Scientist: How does a binder cover a greasy helical surface while also accommodating the charged side chains around it? That is the problem posed by this site on an MPN domain-containing protein from Rubrivirga marina.

The target sequence is MPRLDVPVFSVRLVRERSHETAVVRTPADAARLCCELLDGFDREVFLAVALSTSSRVIGAHVCHVGTVDASVASPREVFRFCLLCNARSVLVAHNHPSGSLEPSRADVVVSKQLKAAGEAVGVGLVDSLVVGYDGRYTSLVDRGLL

The starting 65-residue minibinder is KKITFEELFEEVVSKVPIDDDEELLDFFLDFLLAFGFYIVENSDDDKDESENVDSFRKFLKKRFN

Predicted complex (target, then binder):
């Protein structure tokens, strides 16, 4: 029996592109998936990808669209999504309007907050990616920033 | 005396008049993020989850009592 009642809301799932074969084991797997999911957006987007215990994609949710106040909107929406879809772990990604792959100081702070909060509720942060055009990306884990 | 993060939340929420499920979830998320921020600012890698929760509980008592 769940400890908390949660509201019912719509969750955008990407099951058709990532169902039986979508497993995220490496940063390259993660980047490929996030670049595909962010394809077609022409503005800043913050994305969460929920993963099962077998690292299969449960679903994906666009947590924020628009201007760069990621420190306010995105962490709350990430965990709302993860708790409602019962995620084991989560991968996050975002783009910059400029196409820059450089993580900002705010990006790092938010990612560390997500990691610490995730440990408390059993939803581990796998990585935080900055994705650019044409499949390019930066991994905060690979950079030693997480 | 070790409590889990969830047990601490239950202790805190018992003091607040929240009956609506959406409001309760929002409060839980705000509480979770406050904990995440606290850990980033005030803890090191040597503490386990139980120690971190206990430290946060003491911080909250000093701030809100």
């Amino acid at each position: 029996m769940p400890r908390l009642d949660v509201p019912v809301f719509s969750v955008r799932l990407v099951r058709e592109r990532s169902h039986e074969t979508a497993v995220v084991r490496t940063p390259a797997d993660a980047a490929r998936l996030c670049c595909e999911l962010l394809d077609g957006f022409d503005r800043e987007v913050f994305l969460a990808v929920a993963l099962s215990t077998s690292s299969r994609v449960i679903g994906a949710h666009v947590c924020h669209v628009g201007t760069v106040d990621a420190s306010v909107a995105s962490p709350r929406e990430v965990f709302r999504f993860c708790l409602l879809c019962n995620a084991r772990s989560v991968l996050v990604a975002h783009n910059h309007p400029s196409g820059s792959l450089e993580p900002s100081r705010a990006d790092v702070v938010v990612s560390k907050q997500l990691k610490a909060a995730g440990e408390a509720v059993g939803v581990g942060l796998v990585d935080s990616l900055v994705v650019g055009y044409d499949g390019r990306y930066t991994s905060l884990v690979d950079r030693g920033l997480l | 005396k070790k409590i889990t993060f969830e047990e601490l939340f239950e202790e805190v929420v018992s003091k607040v008049p929240i009956d609506d499920d959406e409001e309760l979830l929002d409060f839980f998320l705000d509480f979770l993020l406050a904990f995440g921020f606290y850990i980033v600012e005030n803890s090191d890698d040597d503490k386990d989850e139980s120690e971190n929760v206990d430290s946060f509980r003491k911080f909250l008592k000093k701030r809100f009592n």

Colleague: The binder's second helix makes most of the contact, laying nonpolar side chains against target Phe79, Leu83 and Val121 and pairing acidic ones with target Arg76 and Arg80. All structures and binding effects here are computed and would need experimental confirmation.

Scientist: Each round substitutes binder residues in the parent, the best design so far. Asp21 has no steady target contact. Judge D21E: does predicted binding drop?

Colleague: No, it holds steady, so the parent stays. The longer Glu21 only grazes target Arg3, probably too little to matter.

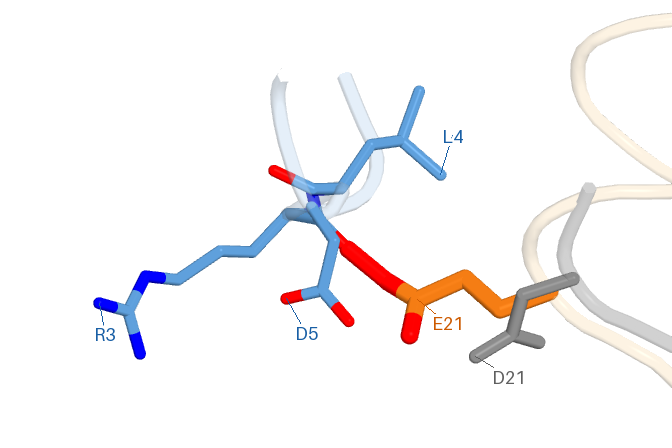
D21E near target Arg3, Leu4 and Asp5, with the old side chain gray, the new one orange and target residues blue. Throughout, dashed lines are the polar contacts of just the one model drawn; the discussion ignores those that don't recur across predictions.

Scientist: Binder Phe9 has no lasting contact, while Leu29 lies against target Arg76, Phe79 and Arg80. Good or bad for predicted binding: F9E/L29A?

Colleague: Very bad, and the parent stays. No reliable pose emerges. Alanine may leave a central hollow, or glutamate may unsettle the binder's fold.

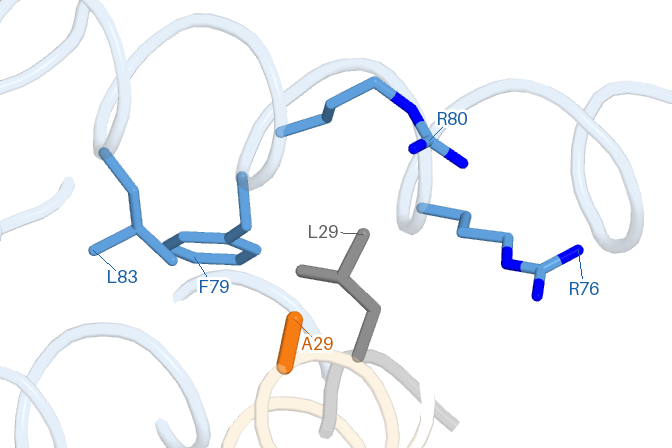
L29A overlaid on the parent's pose, with target Arg76, Phe79, Arg80 and Leu83.

Scientist: Phe5 covers target Ala120 and Val121, and Leu29 sits as before. True or false: F5L/L29V would favor binding.

Colleague: False; it is predicted to disfavor binding strongly, and is dropped. The binder's placement is again uncertain. Both substitutions shrink nonpolar contact residues, so either could be responsible.

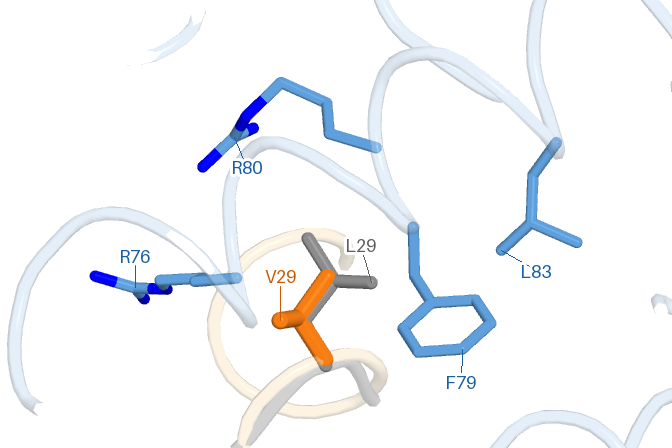
L29V overlaid on the parent's pose, with target Arg76, Phe79, Arg80 and Leu83.

Scientist: Leu33 meets target Pro75 and Arg76. How would L33V change engagement?

Colleague: It strengthens predicted engagement and becomes the parent. Val33 keeps both partners, and binder Asp21 gains contact with target Pro7. A shorter side chain may let the helix settle more comfortably.

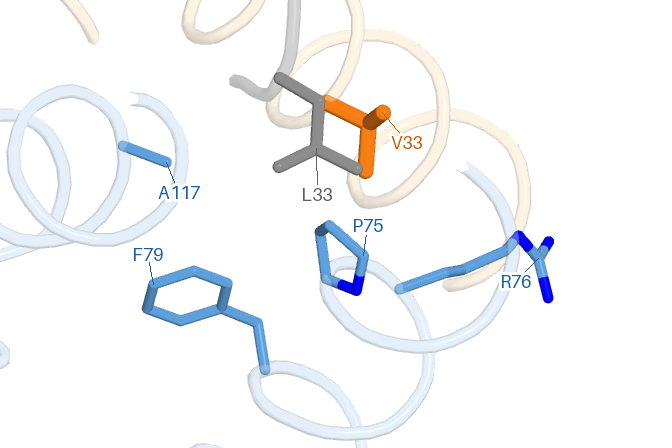
L33V with target Pro75, Arg76, Phe79 and Ala117.

Scientist: Glu49, on the third helix, skims target Glu119 and Ala120. Does E49L make the binder stickier?

Colleague: Yes, stickier in the prediction, and it carries forward. Leu49 rests against both, although binder Phe5 loses target Val121 and Asp21 loses Pro7. Leucine plausibly removes repulsion from Glu119 while covering the alanine's methyl group.

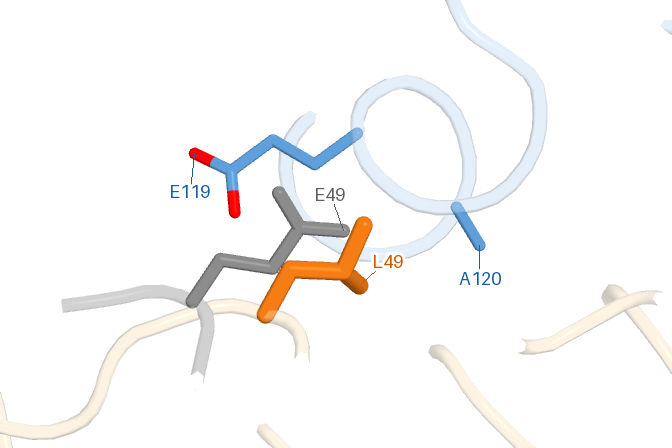
E49L with target Glu119 and Ala120.

Scientist: Asp21 now brushes target Phe9, and Phe37 leans on target Gln113. Judge D21E/F37E: does predicted binding drop?

Colleague: No, it climbs, and both enter the parent. Glu21 lightly touches target Val8 and Phe9, while Glu37 retains Gln113. A polar partner may suit that amide better than a ring. D21E's earlier neutrality points toward F37E, but that was in a different parent.

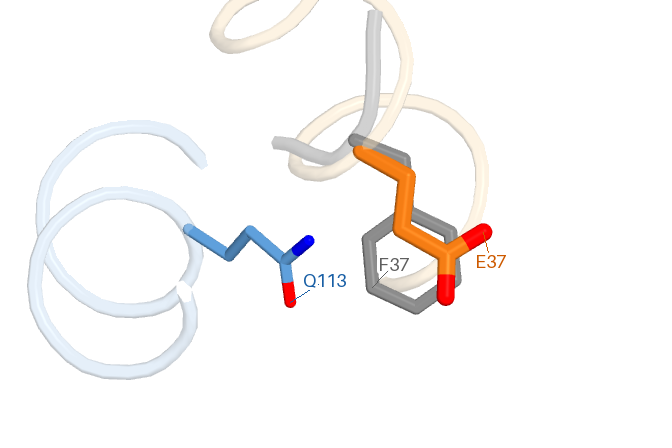
F37E with target Gln113.

Scientist: Leu29 contacts target Arg76, Phe79 and Arg80, and Glu37 contacts Gln113. Good or bad for predicted binding: L29W/E37Q?

Colleague: Bad by a wide margin, so neither is kept. Trp29 holds the same partners, but Gln37 scarcely reaches Gln113. Binder Asp26 loses its salt bridge to Arg80, Leu32 loses Phe79, and Val33 loses Arg76. The bulky indole may pry its neighbors away, though E37Q could contribute.

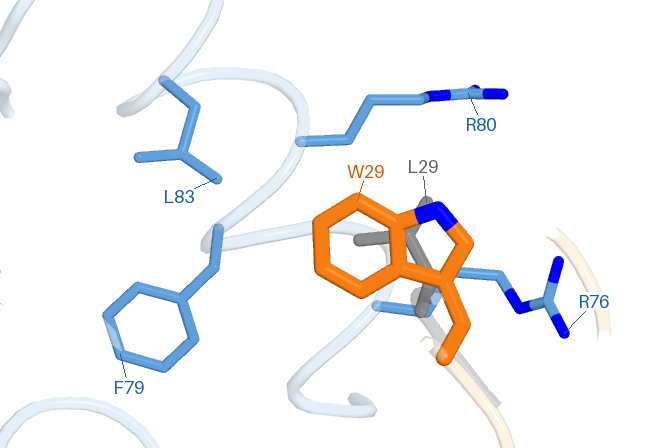
L29W with target Arg76, Phe79, Arg80 and Leu83.

Scientist: Glu21 grazes target Val8 and Phe9, while Leu32 nestles among target Phe79, Ala117 and Val121. True or false: E21D/L32F would favor binding.

Colleague: False; predicted binding falls sharply, and the parent stands. No dependable arrangement is found. Earlier parents tolerate Asp21, so crowding by the rigid Phe32 ring is the likelier cause.

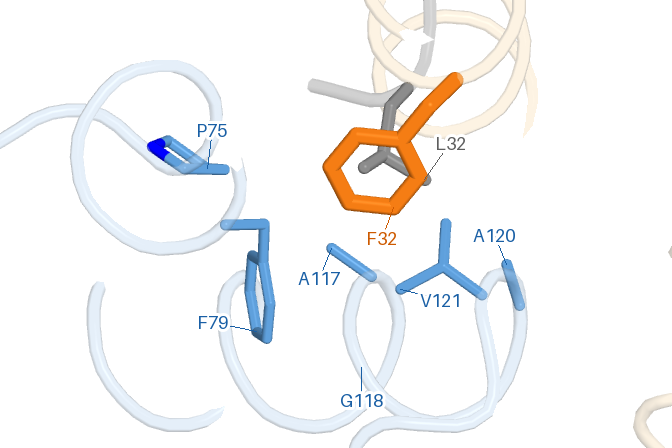
L32F with target Pro75, Phe79, Ala117, Gly118, Ala120 and Val121.

Scientist: Leu25 touches target Phe9, and Ile39 touches target Ala116. How would L25F/I39V change engagement?

Colleague: It strengthens modelled engagement, giving a new parent. Phe25 lies across target Arg80, Leu83 and Leu84, while Val39 keeps Ala116. The ring probably buries more nonpolar surface, but the two substitutions' shares cannot be separated.

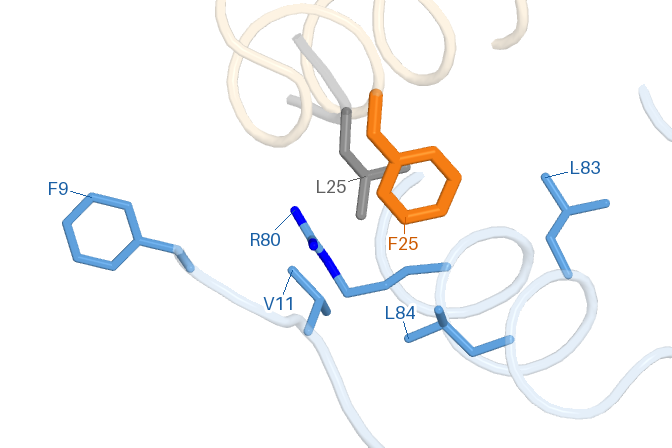
L25F with target Phe9, Val11, Arg80, Leu83 and Leu84.

Scientist: Glu6 just reaches target Ala120, and Leu32 sits among Phe79, Ala117 and Val121. Does E6R/L32A make the binder stickier?

Colleague: No, it is predicted to be much less sticky, and is set aside. Arg6 has no steady partner, Ala32 only skims Ala117 and Val121, and binder Val33 loses Arg76. Thinner packing may contribute, but this pair cannot assign the cause.

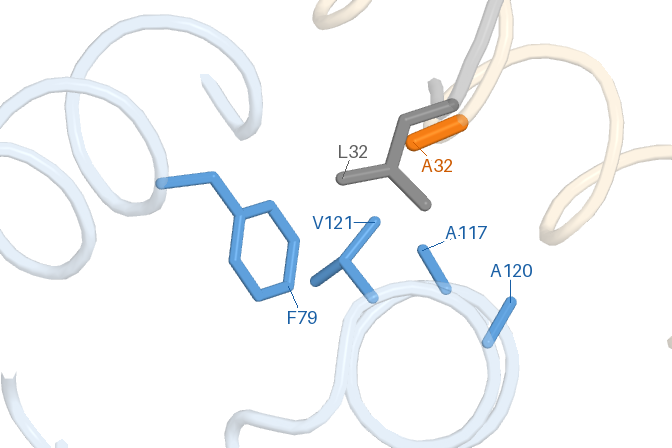
L32A with target Phe79, Ala117, Ala120 and Val121.

Scientist: Asp46 sits in a loop without stable target contact. Judge D46A: does predicted binding drop?

Colleague: Yes, steeply, so Asp46 stays. Ala46 has no steady contact either, leaving the result unexplained by the interface. Perhaps aspartate supports the loop's shape through hydrogen bonds.

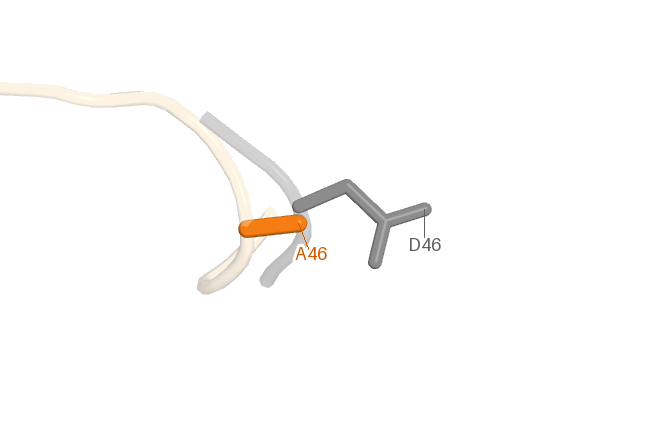
D46A, with no target residue close enough to be drawn.

Scientist: Phe25 covers target Arg80, Leu83 and Leu84. Good or bad for predicted binding: F25Q?

Colleague: Very bad, and Phe25 remains. Gln25 finds no lasting partner, and binder Phe28 loses Leu83 too. This single substitution suggests that the leucine patch needs nonpolar cover, which an amide supplies poorly.

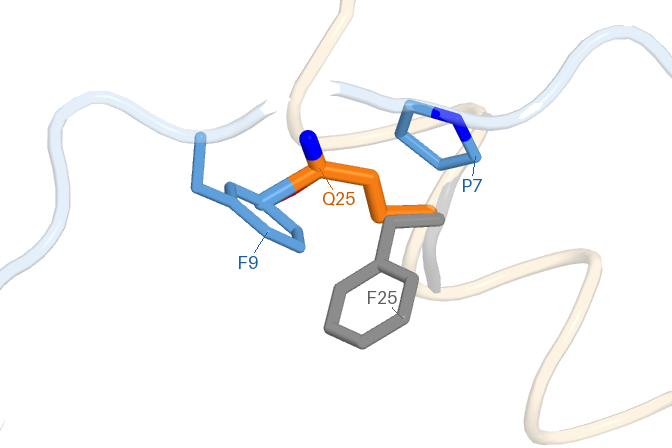
F25Q with the parent overlaid on the variant's pose, showing target Pro7 and Phe9.

Scientist: Val40 rests against target Lys112 and Gln113. True or false: V40M would favor binding.

Colleague: False; it is expected to disfavor binding, so valine stays. Met40 keeps both partners and adds target Val109. The extra reach may not repay the cost of ordering a long, flexible side chain.

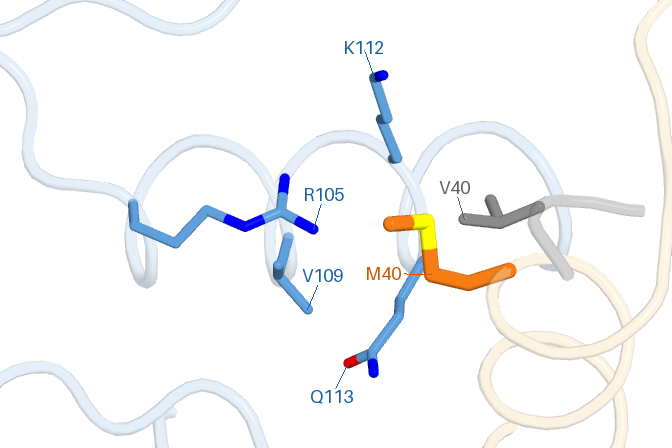
V40M with target Arg105, Val109, Lys112 and Gln113.

Scientist: Glu6 brushes target Ala120, and Leu29 meets Arg76, Phe79 and Arg80. How would E6R/L29I change engagement?

Colleague: It leaves predicted engagement about unchanged, and the parent holds. Arg6 has no steady contact, Ile29 keeps Arg76 and Phe79 but not Arg80, and binder Asp26 no longer lies snugly against Arg76. Isoleucine's similar bulk probably makes it an adequate replacement.

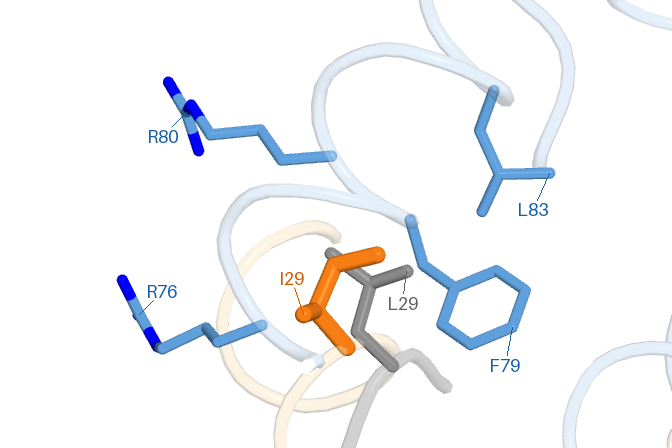
L29I with target Arg76, Phe79, Arg80 and Leu83.

Scientist: Glu22 touches target Val11. Does E22I make the binder stickier?

Colleague: No, about equally sticky by prediction, so Glu22 stays. Ile22 touches the same valine, suggesting that this edge position accepts either chemistry.

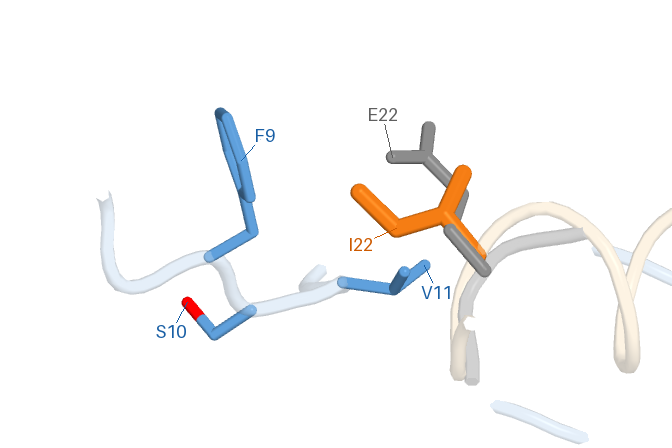
E22I with target Phe9, Ser10 and Val11.

Scientist: Leu29 and Leu32 share target Phe79, the first also meeting Arg76 and Arg80, the second Ala117 and Val121. Judge L29I/L32A: does predicted binding drop?

Colleague: No, it holds roughly steady, without replacing the parent. Ile29 keeps all three partners, while Ala32 only grazes Ala117 and Val121. Binder Val33 loses Arg76, but Glu22 gains a salt bridge to Arg80, which may compensate. Since L32A and E6R are each tolerated alongside L29I, their large loss together appears to depend on context.

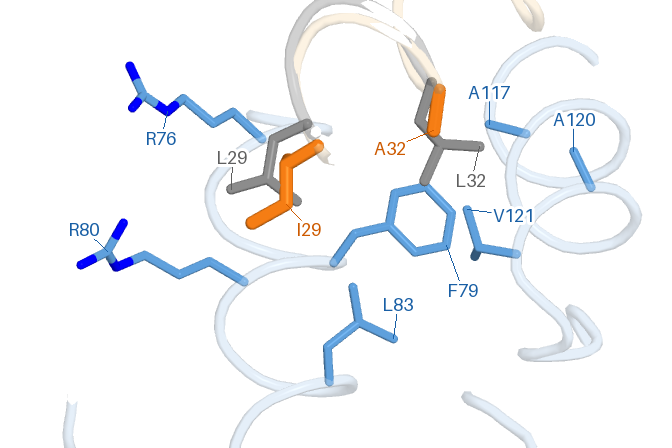
L29I/L32A with target Arg76, Phe79, Arg80, Leu83, Ala117, Ala120 and Val121.

Scientist: Phe5 rests on target Ala120. Good or bad for predicted binding: F5H?

Colleague: Severely bad, so Phe5 is retained. The variant has no trustworthy pose. Histidine is smaller and more polar, and may serve poorly against Ala120 or within the binder's own core.

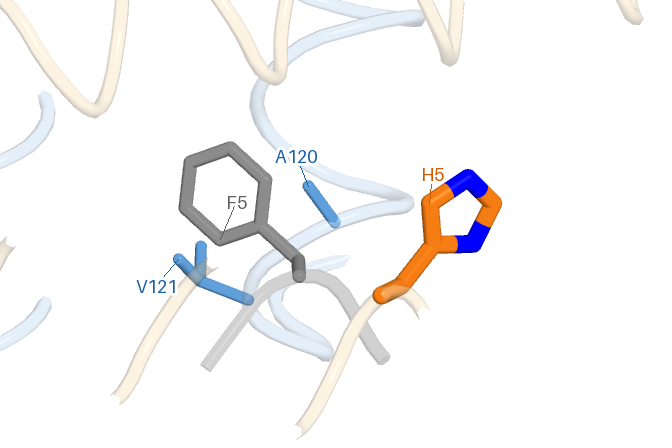
F5H overlaid on the parent's pose, with target Ala120 and Val121.

Scientist: Which design comes out best overall?

Colleague: The one carrying D21E/L25F/L33V/F37E/I39V/E49L, with a confidently modelled interface and far better predicted binding than the start.

Its sequence is KKITFEELFEEVVSKVPIDDEEELFDFFLDFLVAFGEYVVENSDDDKDLSENVDSFRKFLKKRFN

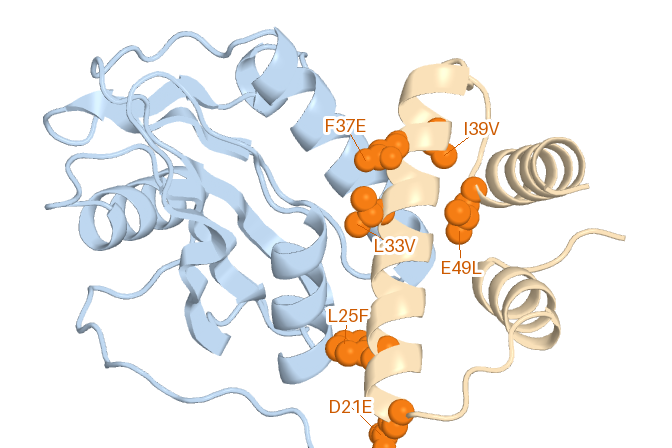
The final complex, with the target pale blue, the binder pale orange and side chains that differ from the start as orange spheres.

Scientist: What does this target want from a binder?

Colleague: The predictions favor a nonpolar face of carefully matched sizes. Binder Phe25 and Phe28 cover the area around target Leu83, while Leu29 and Leu32 meet Phe79, with isoleucine tolerated at 29. Phe5, Phe35 and Leu49 gather around target Ala120. Compact valines suit position 33 by Pro75, 39 by Ala116 and 40 by Lys112. On the polar side, Asp26 and Asp30 pair with target Arg76, Asp26 also with Arg80, and Glu37 meets Gln113.

They argue against polar replacements at binder positions 5 and 25, methionine at 40, an acid at 49 facing target Glu119, and alanine in place of loop residue Asp46. Large rings at 29 or 32, and smaller side chains at 29, also look risky, though that evidence comes only from paired substitutions.